# Antibody substitutions against a MazG pyrophosphohydrolase

The target is a metagenomic NTP pyrophosphohydrolase MazG putative catalytic core domain-containing protein.

Target sequence: MEIGRIVVPEFEALVQRERVEQDDKWGVQNHTPYKWMTILTEELGELAQTILDLTKEADGSNRLTMVTESELIHVASVCKAMWESGKRQGWL

Starting antibody Fv, with heavy (HC) and light (LC) chains each numbered sequentially: VH: EVKLEESGGGLVQPGGSMKLSCVASGFPSKVGQVNWVRQSPEKGLDWVAEILSGPTSTVTHYAESVKGRFTISRDDSKNSVYLQMNNLRPEDTGIYYCTPIQNNVWYWGQGTLVTVSA VL: DVVMTQTPLSLPVSLGDQASISCRSSQSVVYSKGVTYLHWFLQKPGQSPKLLIYKASNRASGVPERFSGSGSGTDFTLKISRVEAEDLGVYFCSQTLGLVYTFGGGTKLEIK

Every structure here, like every gain, loss or tie in binding, is a computational estimate rather than a measurement.

## HC glycine 54 to aspartate and HC serine 57 to aspartate

Would these CDR-H2 substitutions strengthen the antibody's grip?

Result: No, the predicted grip weakens. HC Gly54 only grazes target Gln16, whereas aspartate packs there and forms a salt bridge with target Lys80. HC Asp57, however, loses serine's hydrogen bonds to both residues, which may outweigh that bridge. The starting design remains the incumbent, on which the next candidate is built.

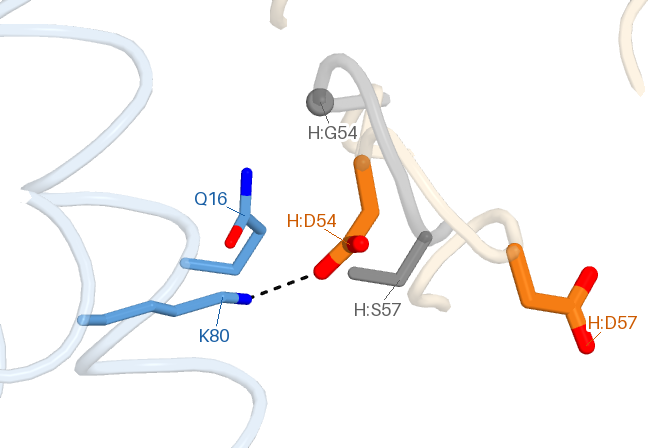
HC glycine 54 and serine 57 to aspartate near target Gln16 and Lys80, with old side chains gray, new ones orange and target residues blue. These views use one predicted model apiece and draw its polar contacts as dashes; a bond that most other predictions lack is treated as absent in the text.

## HC glutamine 102 to lysine and LC serine 32 to tryptophan

What's the binding verdict on these larger side chains?

Result: Indifferent, with no real predicted change. In CDR-H3, HC Lys102 replaces packing against target Asp24 with a salt bridge. In CDR-L1, LC Trp32 gives up a hydrogen bond to target Glu71 for broader packing across Glu43, Glu46, Glu71 and His74, while LC Tyr31 loses hold of that histidine. The trades may cancel, and the incumbent stays.

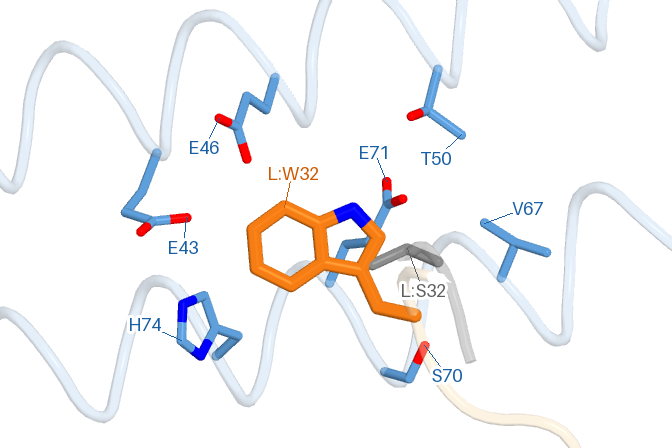
LC serine 32 to tryptophan among target Glu43, Glu46, Glu71 and His74.

## HC glycine 32 to proline and HC serine 53 to asparagine

Would this CDR-H1 and CDR-H2 pair be a gain or a loss for binding?

Result: A large predicted loss. Both original residues merely brush target Val20, and the candidate cannot be placed reliably, so contacts offer no explanation. Proline may forbid a loop shape that glycine allows.

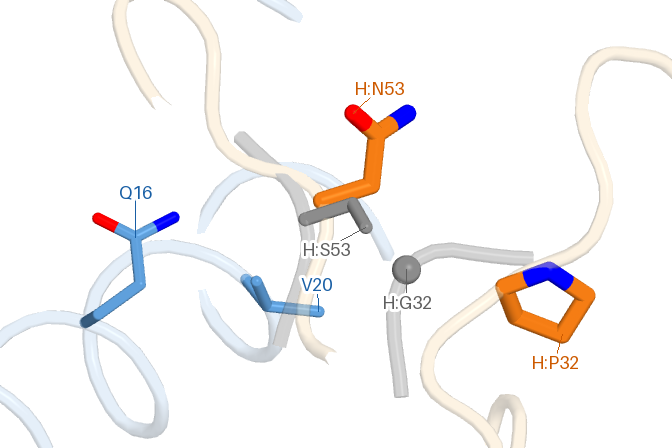
HC glycine 32 to proline and serine 53 to asparagine, near target Gln16 and Val20.

## HC lysine 30 to serine and HC asparagine 103 to lysine

Would moving a positive charge from CDR-H1 to CDR-H3 tighten the grip?

Result: No, predicted binding stays roughly where it was. HC Ser30 gives up only a glancing contact with target Asp24. HC Lys103, like the asparagine, packs and hydrogen-bonds there, adding no salt bridge. Neither substitution is kept.

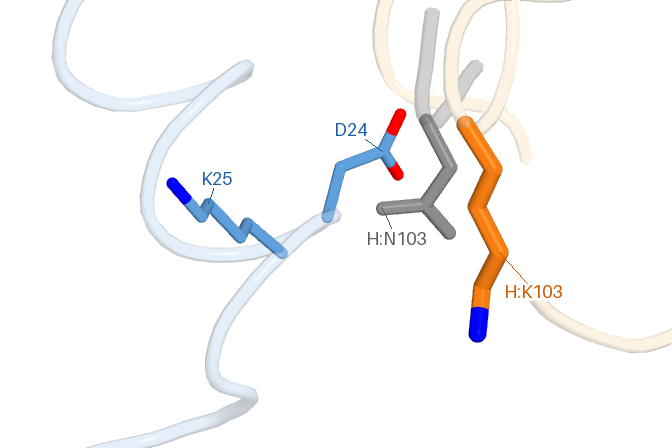
HC asparagine 103 to lysine beside target Asp24 and Lys25.

## HC threonine 58 to asparagine and LC tyrosine 101 to serine

What's the verdict on this candidate?

Result: Unfavorable, with weaker predicted binding. LC Tyr101 in CDR-L3 lies against target Arg17 and hydrogen-bonds to it; serine, probably too short, does neither. HC Asn58 loses only a faint contact with target Gln16, but its CDR-H2 neighbors lose hydrogen bonds to Gln16 and Lys80, so either substitution could contribute.

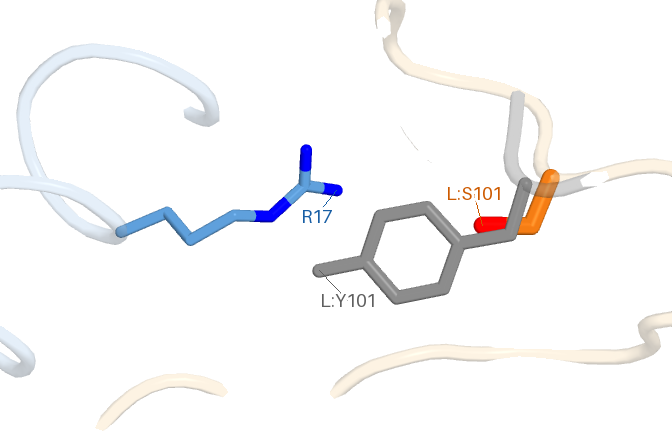
LC tyrosine 101 to serine beside target Arg17.

## HC leucine 52 to asparagine and LC leucine 99 to histidine

Would making these positions polar be a gain or a loss?

Result: A large computed loss. HC Leu52 in CDR-H2 rests on target Ala13, Gln16 and Arg17, while LC Leu99 in CDR-L3 covers target Glu10 and Leu14. The candidate has no dependable modelled arrangement, plausibly because this helix needs nonpolar cover.

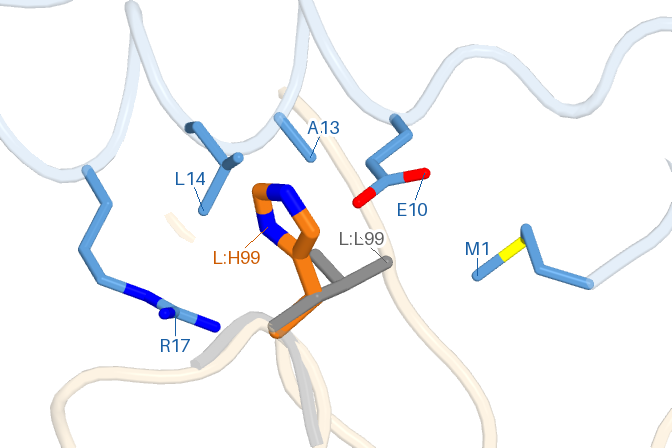
LC leucine 99 to histidine, overlaid on the incumbent's pose near target Glu10, Ala13, Leu14 and Arg17.

## HC leucine 52 to glutamine and HC glycine 54 to serine

Would these CDR-H2 substitutions strengthen the hold?

Result: No, the predicted hold is far weaker. The candidate's placement is too uncertain to read new contacts. Polar glutamine may be a poor replacement for leucine against target Ala13, Gln16 and Arg17, though losing the flexible HC Gly54 could also disturb the loop.

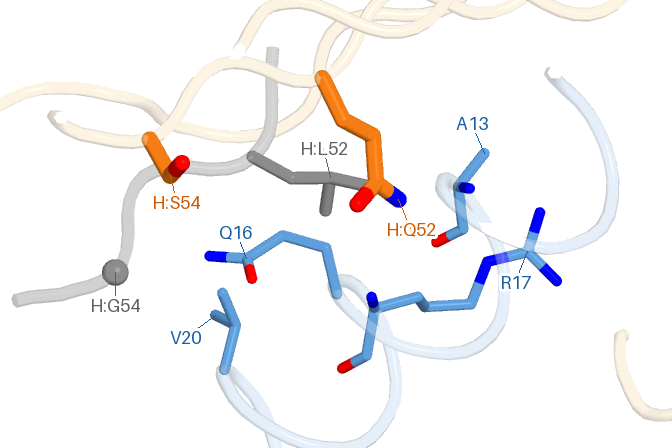
HC leucine 52 to glutamine and glycine 54 to serine, near target Ala13, Gln16 and Arg17.

## HC isoleucine 101 to glutamate and LC tyrosine 31 to asparagine

What's the binding verdict on this pair?

Result: Unfavorable, with much weaker predicted binding. LC Tyr31 packs against and hydrogen-bonds with target Ser70 and His74, whereas HC Ile101 only skims target Asp24. No trustworthy complex emerges. Losing the aromatic ring and placing an acid near that aspartate are both plausible causes.

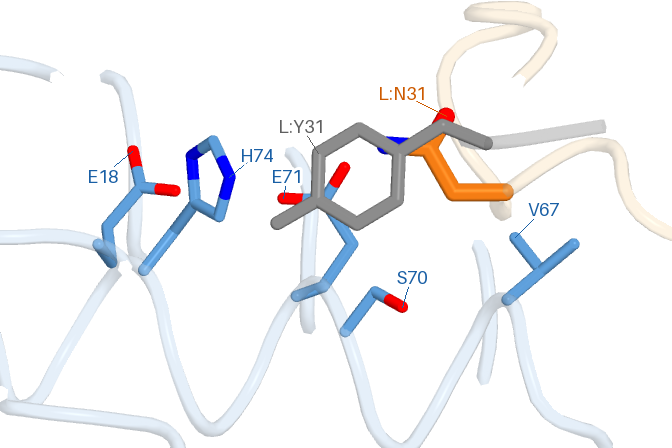
LC tyrosine 31 to asparagine, overlaid on the incumbent's pose near target Ser70 and His74.

## HC proline 55 to glutamate and HC asparagine 103 to lysine

Would adding these charges be a gain or a loss?

Result: A predicted gain, and this candidate becomes the incumbent. HC Glu55 in CDR-H2 retains proline's packing against target Glu84 and adds a salt bridge to target Arg88, despite nearby negative charges on Asp23 and Glu84. HC Lys103 still hydrogen-bonds to target Asp24. That lysine was part of an earlier tie, which suggests, without proving, that the glutamate matters more.

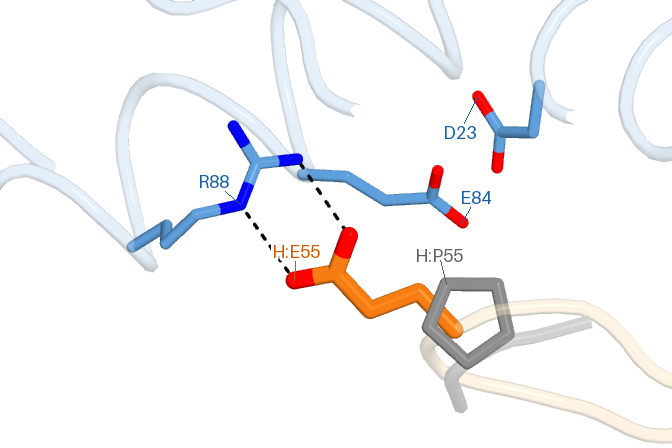
HC proline 55 to glutamate among target Asp23, Glu84 and Arg88.

## HC serine 53 to threonine and HC isoleucine 101 to valine

Would these conservative substitutions improve the grip?

Result: No, modelled binding is about the same. HC Thr53, like serine, hardly reaches target Gln16 and Val20, and HC position 101 makes no lasting contact before or after. The incumbent stays.

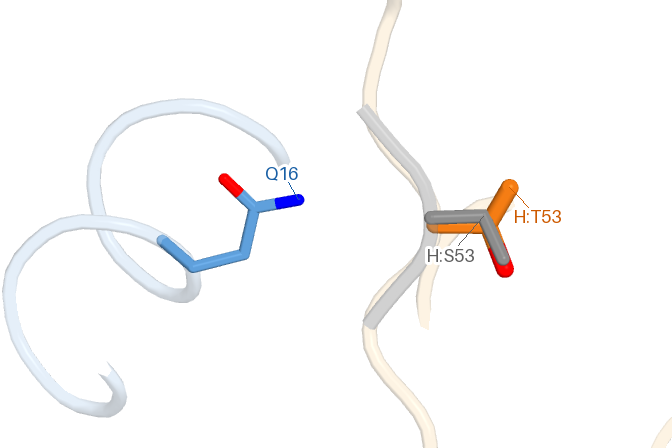
HC serine 53 to threonine near target Gln16.

## HC glutamate 50 to glutamine and HC glutamate 55 to aspartate

What's the verdict on altering these CDR-H2 acids?

Result: Unfavorable, with weaker computed binding. HC Gln50 turns a salt bridge with target Arg17 into a hydrogen bond. The shorter HC Asp55 still pairs with target Arg88 and remains near the like charge of Glu84. Either the lost charge or the shorter reach could be responsible.

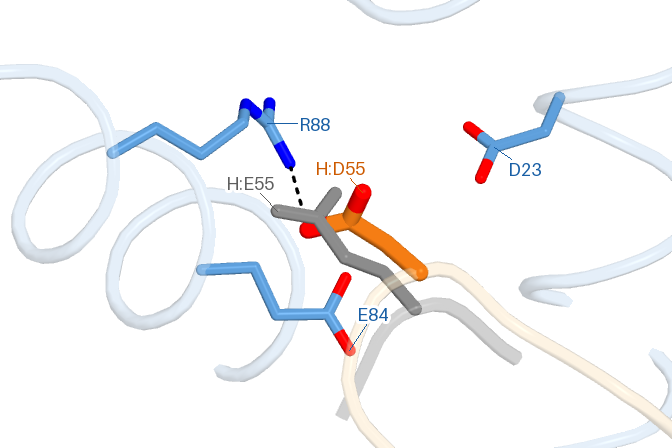
HC glutamate 55 to aspartate among target Asp23, Glu84 and Arg88.

## HC glutamate 50 to methionine and LC leucine 97 to threonine

Would this pair be a gain or a loss?

Result: A predicted gain, and both substitutions join the incumbent. HC Met50 gives up the salt bridge to target Arg17 and makes no stable target contact. LC Thr97 in CDR-L3 keeps leucine's packing against target Met66 and adds a backbone hydrogen bond to Arg17. Elsewhere, HC Leu52 regains target Ala13 and LC Tyr31 reaches Met66. The salt bridge appears dispensable here, though neither substitution can be credited alone.

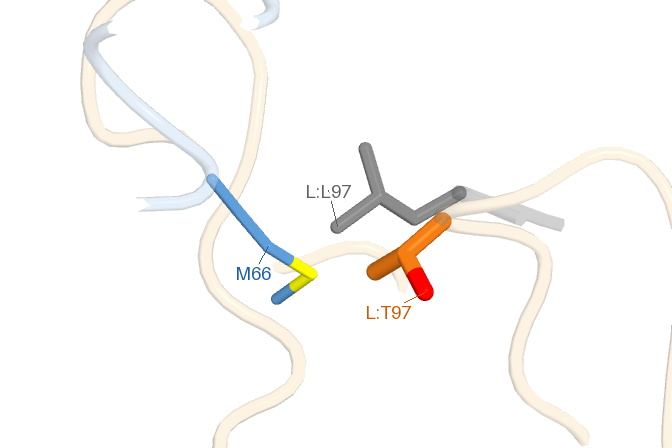
LC leucine 97 to threonine beside target Met66.

## HC glycine 32 to leucine and HC glutamine 33 to asparagine

Would these CDR-H1 substitutions strengthen the grip?

Result: No, they are predicted to weaken it. HC Leu32 packs against target Val20, which glycine only brushes, and HC Asn33 stays peripheral. Meanwhile HC Leu52 leaves target Ala13, and HC Ser57 loses a hydrogen bond to target Gln16. Added bulk may shift the neighboring loop.

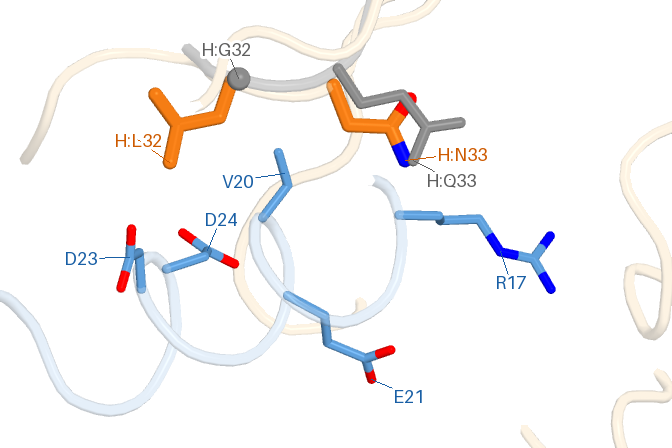
HC glycine 32 to leucine and glutamine 33 to asparagine, near target Arg17, Val20 and Glu21.

## HC serine 53 to glutamate and LC valine 30 to isoleucine

What's the binding verdict on these longer side chains?

Result: Indifferent, with no real change expected. Before and after, HC position 53 only skirts target Gln16 and Val20, as LC position 30 does target Met66 and Val67. Both seem too peripheral to matter much, and the incumbent stays.

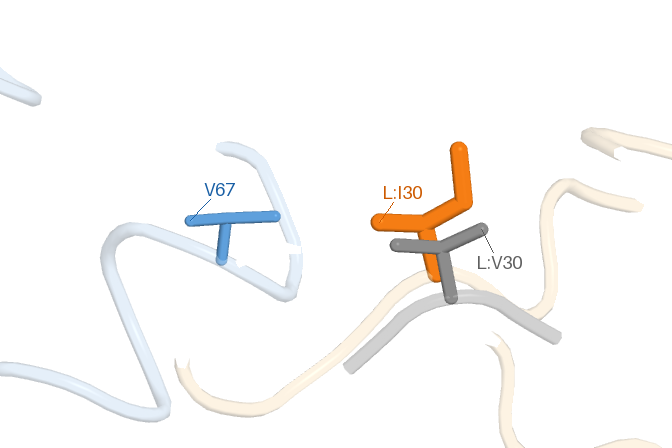
LC valine 30 to isoleucine near target Val67.

## HC serine 53 to isoleucine and LC glycine 98 to serine

Would this candidate bring a gain or a loss?

Result: Neither one is predicted, so the incumbent stands. HC Ile53 remains at the fringe. LC Ser98 preserves glycine's backbone hydrogen bond to target Arg17, suggesting there is room for a small neutral side chain.

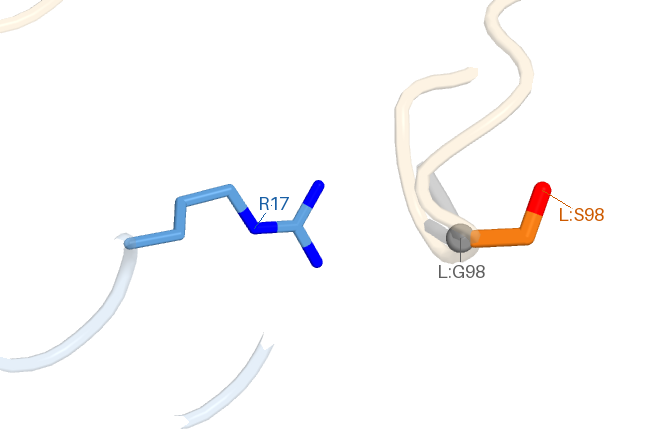
LC glycine 98 to serine beside target Arg17.

## HC leucine 52 to phenylalanine and LC glycine 98 to aspartate

Would a ring and an acid tighten the hold?

Result: No, the predicted hold weakens greatly. HC Phe52 keeps packing against target Gln16 and Arg17 but loses Ala13 and the backbone hydrogen bond to Gln16. LC Asp98 forms no salt bridge with that arginine; instead, this position and LC Tyr101 both lose their hydrogen bonds to it. Fit may matter more here than complementary charge.

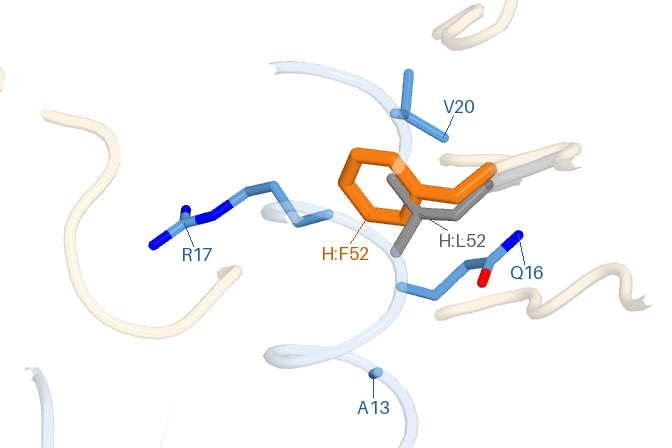
HC leucine 52 to phenylalanine near target Ala13, Gln16 and Arg17.

## LC serine 28 to alanine and LC serine 32 to leucine

What's the verdict on removing these CDR-L1 hydroxyls?

Result: Unfavorable, with weaker modelled binding. LC Ala28, like serine, scarcely meets target Met66. LC Leu32 swaps the incumbent's hydrogen bond to target His74 for packing against Ser70 and His74, while LC Lys33 loses its salt bridge to target Glu71. Since tryptophan at this position was tolerated in an earlier pair, the lost polar contacts seem likelier causes than size alone.

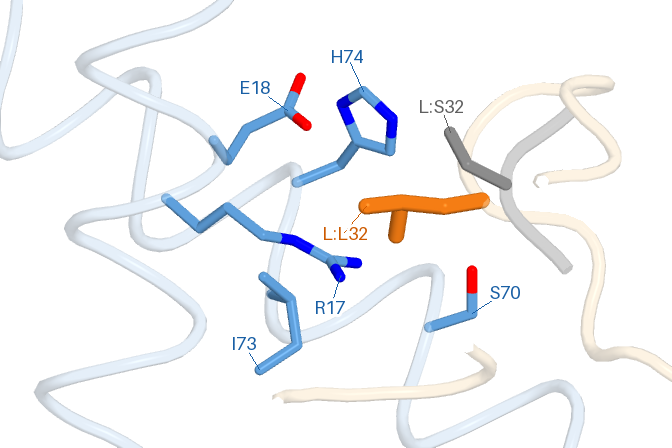
LC serine 32 to leucine near target Ser70, Ile73 and His74.

## HC threonine 56 to aspartate and LC glycine 98 to lysine

Would these new charges be a gain or a loss?

Result: A predicted loss. HC Thr56 packs against and hydrogen-bonds to target Glu84; aspartate loses both contacts, perhaps through repulsion. LC Lys98 keeps the backbone bond to target Arg17 and adds packing against Met66 and a salt bridge to Glu69, yet these additions do not rescue the pair.

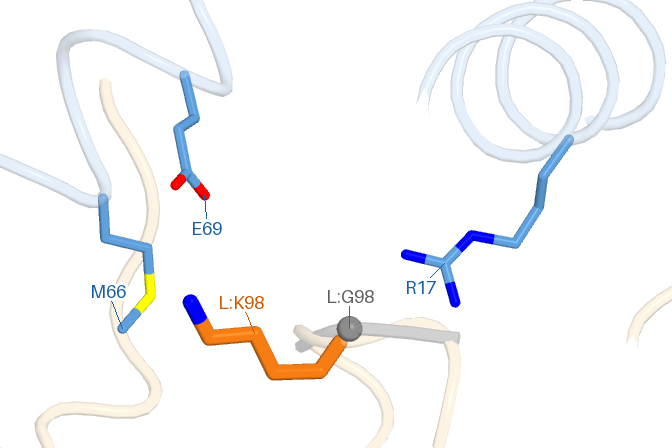
LC glycine 98 to lysine among target Arg17, Met66 and Glu69.

## The final design and what this target wants

The last incumbent is the best design overall: VH: EVKLEESGGGLVQPGGSMKLSCVASGFPSKVGQVNWVRQSPEKGLDWVAMILSGETSTVTHYAESVKGRFTISRDDSKNSVYLQMNNLRPEDTGIYYCTPIQKNVWYWGQGTLVTVSA VL: DVVMTQTPLSLPVSLGDQASISCRSSQSVVYSKGVTYLHWFLQKPGQSPKLLIYKASNRASGVPERFSGSGSGTDFTLKISRVEAEDLGVYFCSQTTGLVYTFGGGTKLEIK

It carries HC glutamate 50 to methionine, HC proline 55 to glutamate, HC asparagine 103 to lysine and LC leucine 97 to threonine. Its predicted binding is far better than the starting design's, with moderate confidence in the modelled interface.

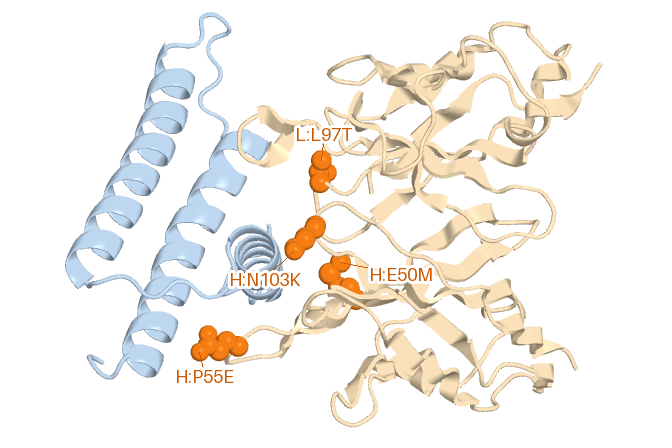
The final complex, with target pale blue, binder pale orange and side chains that differ from the start as orange spheres.

The predictions favor leucine at HC 52 and LC 99, covering the target helix from Glu10 to Arg17. Target Arg17 is well served by neutral hydrogen-bond partners: LC Tyr101 and the backbone of LC 96 to 98, with a small residue at LC 98.

In CDR-H2, they favor HC Glu55 reaching target Arg88, small hydroxyl side chains at HC 56 and 57 for target Glu84, Gln16 and Lys80, and HC Val59 against target Ala13 and Gln16. HC Lys103 rests on target Asp24. In CDR-L1, aromatic LC Tyr31 covers target Met66 and Ser70, LC Ser32 hydrogen-bonds to target His74, and positive LC Lys33 meets target Glu43, Glu46 and Glu71.

Because substitutions come in pairs, individual cautions remain inferences. The predictions discourage replacing those leucines or tyrosines, putting acids at HC 56 or 57, adding charge at LC 98, and stiffening or enlarging HC Gly32. They also suggest that a new contact is worth little unless the surrounding packing and hydrogen bonds largely survive it.